Interviewer: The target is human MGME1 (UniProt Q9BQP7), with this sequence: VPQNWFPIFNPERSDKPNASDPSVPLKIPLQRNVIPSVTRVLQQTMTKQQVFLLERWKQRMILELGEDGFKEYTSNVFLQGKRFHEALESILSPQETLKERDENLLKSGYIESVQHILKDVSGVRALESAVQHETLNYIGLLDCVAEYQGKLCVIDWKTSEKPKPFIQSTFDNPLQVVAYMGAMNHDTNYSFQVQCGLIVVAYKDGSPAHPHFMDAELCSQYWTKWLLRLEEYTEKKKNQ

The starting design is an 88-residue minibinder: SPERLEEIIRKLEEAVKLFEEGKIEEAIDILWEVLEELLELIEETGDPELYEILLRVFEALDLIDEGRPEEAIRILEEAIRRLEELIE

Where do they meet?

Designer: Binder helices 2 and 3 cover two target patches: a helix bearing K48, Q49, F52, L53 and R56, and a stretch of loop and helix from K162 to F171. Every structure here, and every gain, loss or tie, is computed rather than measured. Each binder mutant is compared with the parent sequence, the best design so far.

Interviewer: Binder E25 and I28 touch target F166 and Q168, while binder F58 meets target F52 and L53. Is E25Y+I28Y+F58L predicted to bind better, worse or the same?

Designer: Slightly worse, so the parent stays. Both tyrosines add contacts, but L58 loses target F52, and binder D65 loses its hydrogen bond to target S169. Those losses may outweigh the gains.

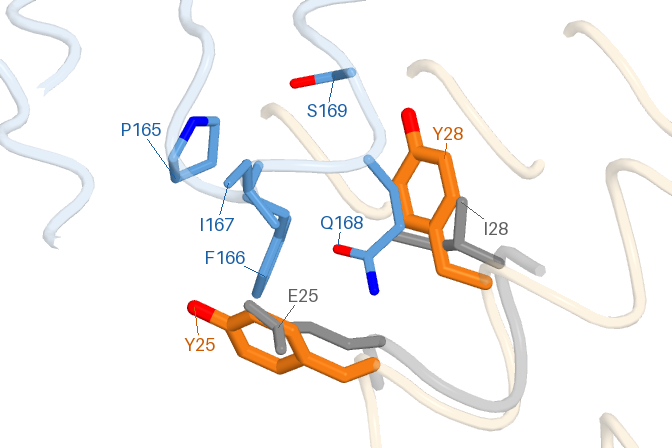
E25Y+I28Y near target F166, Q168 and S169, with old side chains gray, new ones orange and target residues blue. Each close-up shows one of several predicted models, with close polar atoms joined by dashes; the text counts only contacts that most of the models share.

Interviewer: Binder I28 rests on target F166 and Q168, and binder E59 has no steady partner. Should I expect I28L+E59W to leave binding intact?

Designer: Expect a large change for the worse. The mutant has no reliable placement on the target, so contacts cannot explain why.

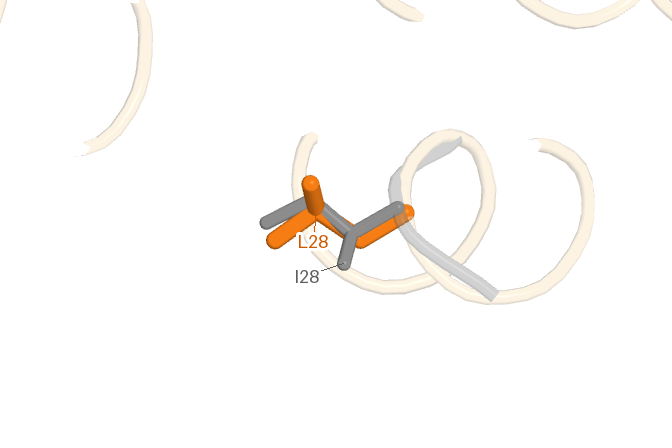
I28L, with the old binder overlaid on the new pose and no target residue near enough to draw.

Interviewer: Would I28L+P48L help or hurt, given that binder P48 also lacks a steady contact?

Designer: Neither, by the prediction. L28 keeps isoleucine's partners. Binder D29 gains a hydrogen bond to target Q168, while binder D62 loses its salt bridge to target K162. Leucine seems tolerated, which casts suspicion on E59W in the previous mutant.

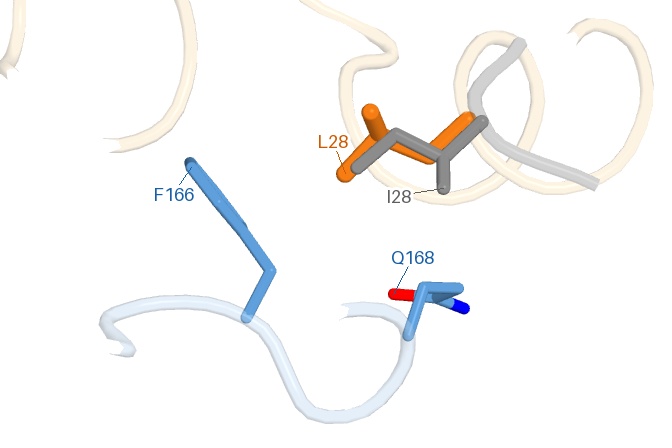
I28L beside target F166 and Q168.

Interviewer: Take E25Y alone, where the glutamate touches target F166 and Q168. Is its modelled effect on affinity enhancing, neutral or detrimental?

Designer: Neutral. Y25 adds target I167 and a backbone hydrogen bond to Q168, but the salt bridge to target K162 goes again, perhaps cancelling the benefit.

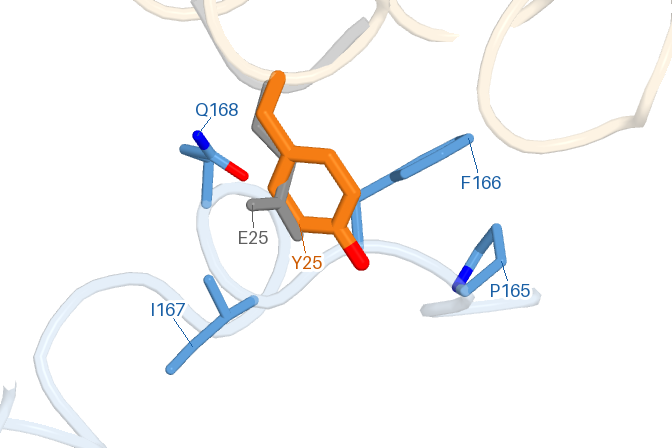
E25Y beside target P165, F166, I167 and Q168.

Interviewer: Binder F58 covers target F52 and L53, and binder E66 only grazes target P163. What would you expect I28L+F58M+E59D+E66L to do to binding?

Designer: Probably strengthen it slightly, and this becomes the parent sequence. M58 additionally reaches target R56, and L66 settles against target P163. L28 keeps the same partners, and D59 has none. A nonpolar side chain plausibly suits the proline ring, but no single mutation can take the credit.

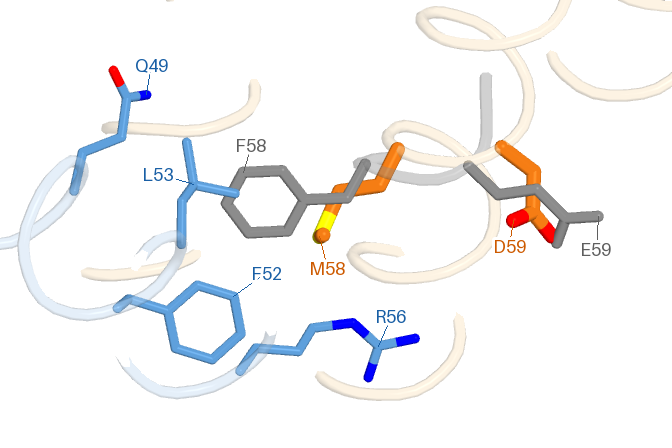
F58M+E59D near target Q49, F52, L53 and R56.

Interviewer: Binder W32 lies against target Q49, L53 and F171, with a backbone hydrogen bond to Q49. Is W32H predicted to bind less or more avidly?

Designer: About equally, so tryptophan stays. H32 gives up the packing but hydrogen-bonds to target Q49, and binder Y51 gains a hydrogen bond to target R56. These polar contacts may compensate.

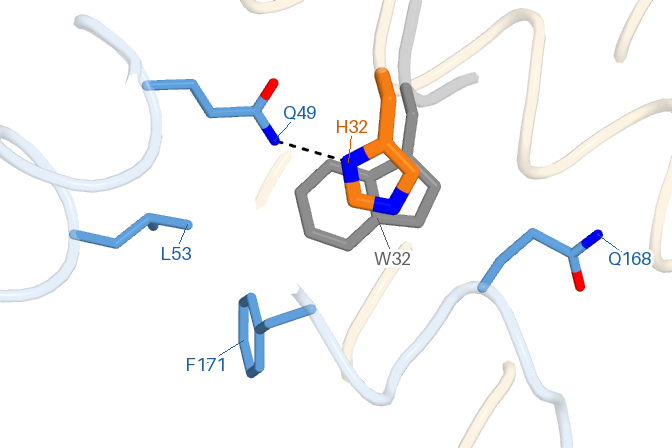
W32H among target Q49, L53, Q168 and F171.

Interviewer: Binder E25 now touches target Q168, and binder L66 target P163. Is E25S+L66Y better, worse or the same?

Designer: Slightly better in the prediction, and both mutations carry forward. S25 hydrogen-bonds to target Q168, including through the backbone, while Y66 stays on target P163. Either the small hydroxyl or an aromatic ring against proline could be responsible.

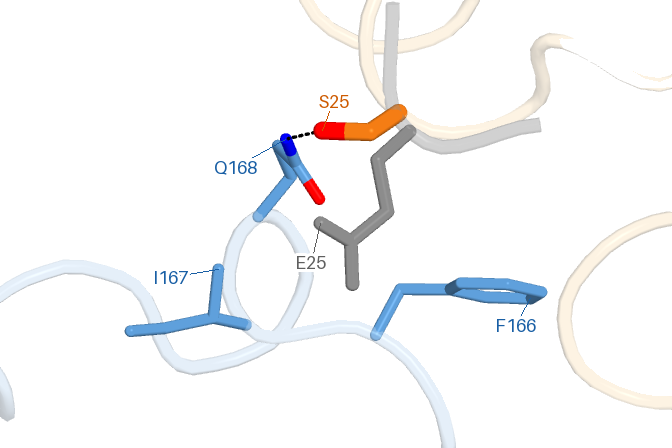
E25S beside target F166, I167 and Q168.

Interviewer: Binder S25 has those hydrogen bonds, while binder L35 has no stable contact. Should I expect S25E+L35M to change binding?

Designer: Expect it to stay intact, and the parent is unchanged. E25 merely rests against target Q168, while M35 reaches target L53. A loss and a gain may be balancing.

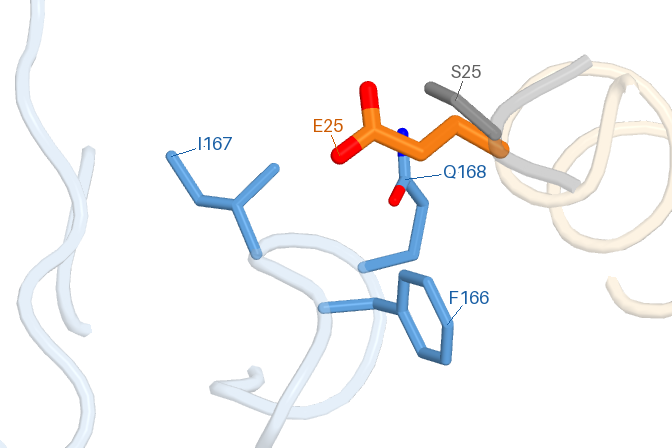
S25E beside target F166, I167 and Q168.

Interviewer: Would S25D, replacing that same serine beside target Q168, help or hurt?

Designer: It is predicted to hurt. D25 touches target Q168 without the hydrogen bonds. Glutamate seems tolerated, so the trouble may be a charge held close to the backbone.

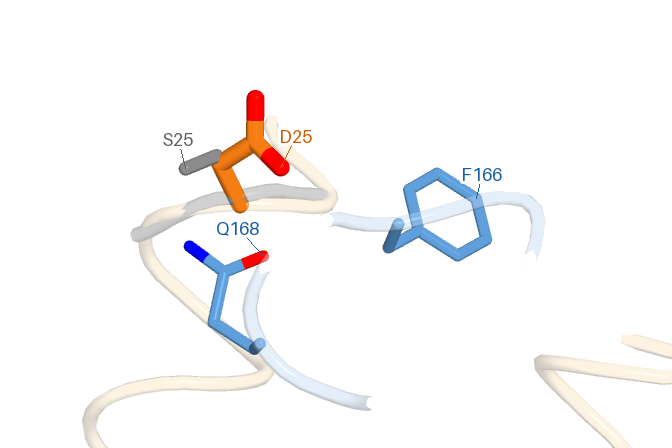
S25D beside target F166 and Q168.

Interviewer: Binder M58 spans target F52, L53 and R56. How would you classify the modelled effect of S25E+L35M+M58I on affinity?

Designer: Enhancing, and this is the new parent sequence. I58 sits on target F52 and L53, M35 on target Q49 and L53, and E25 on target Q168. Since S25E+L35M is neutral, M58I makes the difference in this background. Compact, branched isoleucine may fit the hydrophobic pair with less flexibility to surrender.

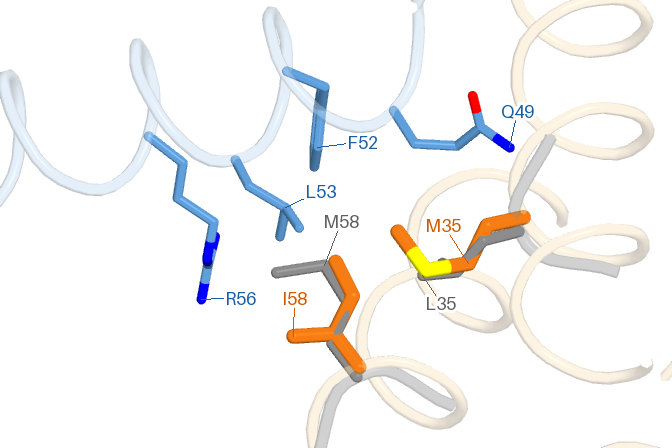
L35M+M58I facing target Q49, F52, L53 and R56.

Interviewer: Alongside those M35 and I58 contacts, binder E36 touches target Q49. What would you expect M35L+E36A+I58M to do to binding strength?

Designer: Probably weaken it. A36 still touches target Q49 and M58 regains target R56, but L35 loses target L53 and only brushes Q49. Poorer packing on that helix is a likely cause.

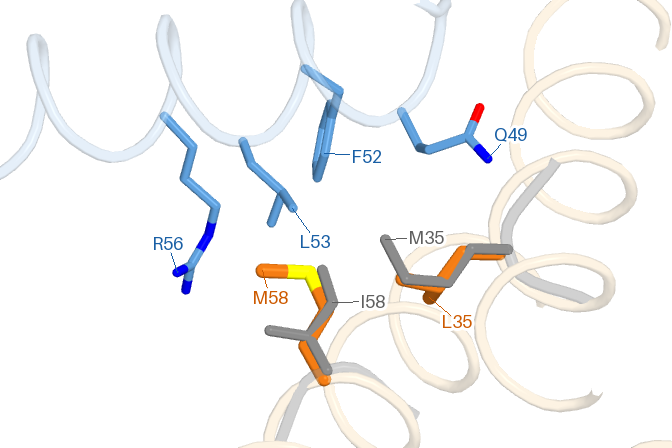
M35L+I58M facing target Q49, F52, L53 and R56.

Interviewer: Binder E43 forms a salt bridge with target K48. Is M35L+E43Q+I58M predicted to bind less or more avidly?

Designer: Less avidly. Q43 hardly reaches target K48, L35 hardly reaches target Q49, and binder D29, E36 and L39 shed contacts. The lost bridge may matter, but the reversions shared with the previous mutant could explain both results.

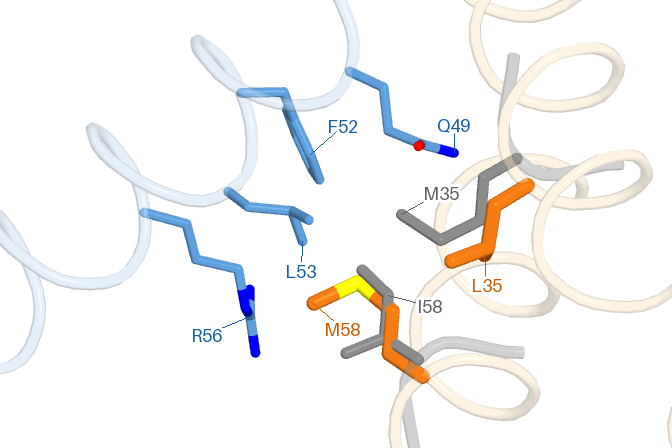
M35L+I58M near target Q49, F52, L53 and R56.

Interviewer: Binder L61 makes no lasting contact with the target. Is L61M better, worse or the same?

Designer: Better, as computed, and it joins the parent sequence. M61 has no steady partner either, so its own contacts don't explain this. Binder E25 picks up target F166, and binder W32 hydrogen-bonds to the backbone of target Q168, suggesting an indirect adjustment.

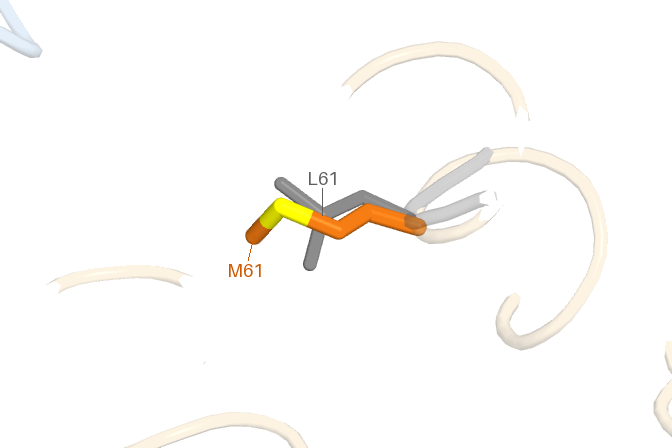
L61M, with no target residue near enough to draw.

Interviewer: Binder I24 leans on target F166. Should I expect I24M+M61W to leave binding intact or change it?

Designer: Expect it intact, so the parent stays. M24 keeps target F166, and W61 touches target Q168 and hydrogen-bonds to S169. Binder W32 gains target Q50 but loses its bond to Q168, so this may be an even trade.

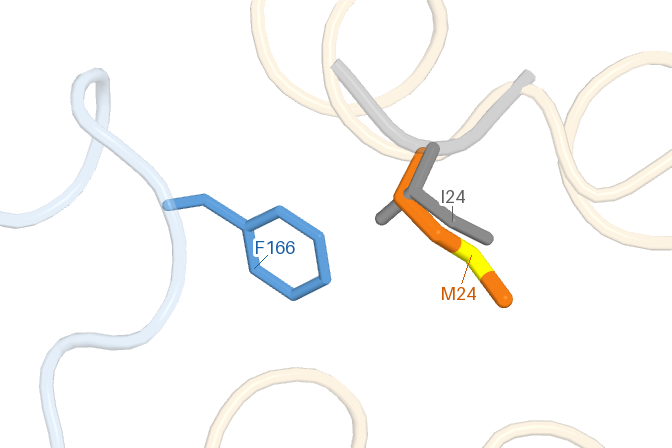
I24M beside target F166.

Interviewer: Binder W32 links both target patches, and binder L55 lies against target R56. Would W32L+L55E help or hurt?

Designer: It is predicted to hurt greatly, leaving no dependable bound arrangement. Unlike tryptophan and histidine, leucine offers neither a ring nor a side-chain hydrogen bond, and E55 would put charge near target F52. Either could be to blame.

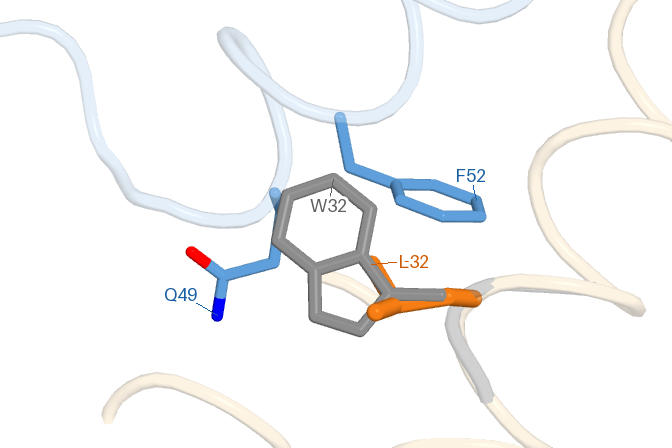
W32L near target Q49 and F52, with the old binder overlaid on the new pose.

Interviewer: With binder L55 on target R56 and binder Y66 on target P163, is L55I+Y66E enhancing, neutral or detrimental?

Designer: Neutral for predicted affinity, and it is not kept. I55 adds target F52, while E66 only skims target P163. The effects may offset each other, or both may be small.

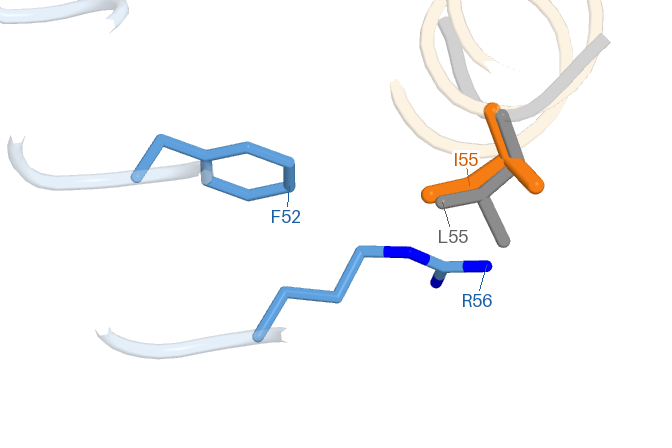
L55I beside target F52 and R56.

Interviewer: Which design comes out best overall?

Designer: The one carrying I28L+L35M+F58I+E59D+L61M+E66Y, predicted to be far better than the start, with a confidently modelled interface: SPERLEEIIRKLEEAVKLFEEGKIEEALDILWEVMEELLELIEETGDPELYEILLRVIDAMDLIDYGRPEEAIRILEEAIRRLEELIE

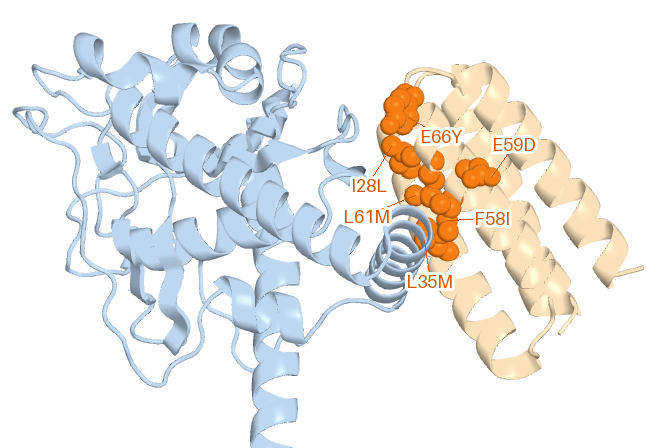
The final complex, with the target pale blue, the binder pale orange and side chains that differ from the start as orange spheres.

Interviewer: What does this target want from a binder?

Designer: The predictions favor hydrophobic cover for target F52 and L53, especially binder I58 together with M35, supported by L39, Y51 and L54. Target F166 takes aliphatic side chains at binder positions 24, 28 and 64. Between the patches, binder position 32 appears to suit a ring that can hydrogen-bond, and methionine is favored over leucine at 61 despite making no steady contact.

Around that core, the favored design pairs binder D29 with target Q168, binder D65 with target S169, binder E43 with target K48, and binder Y66 with target P163, though none is tested alone. Binder position 25 accepts glutamate, serine or tyrosine.

The predictions argue against aspartate at 25 and against undoing M35 and I58 together. They argue most strongly against W32L+L55E and I28L+E59W, where the bulky tryptophan at 59 is the likelier culprit.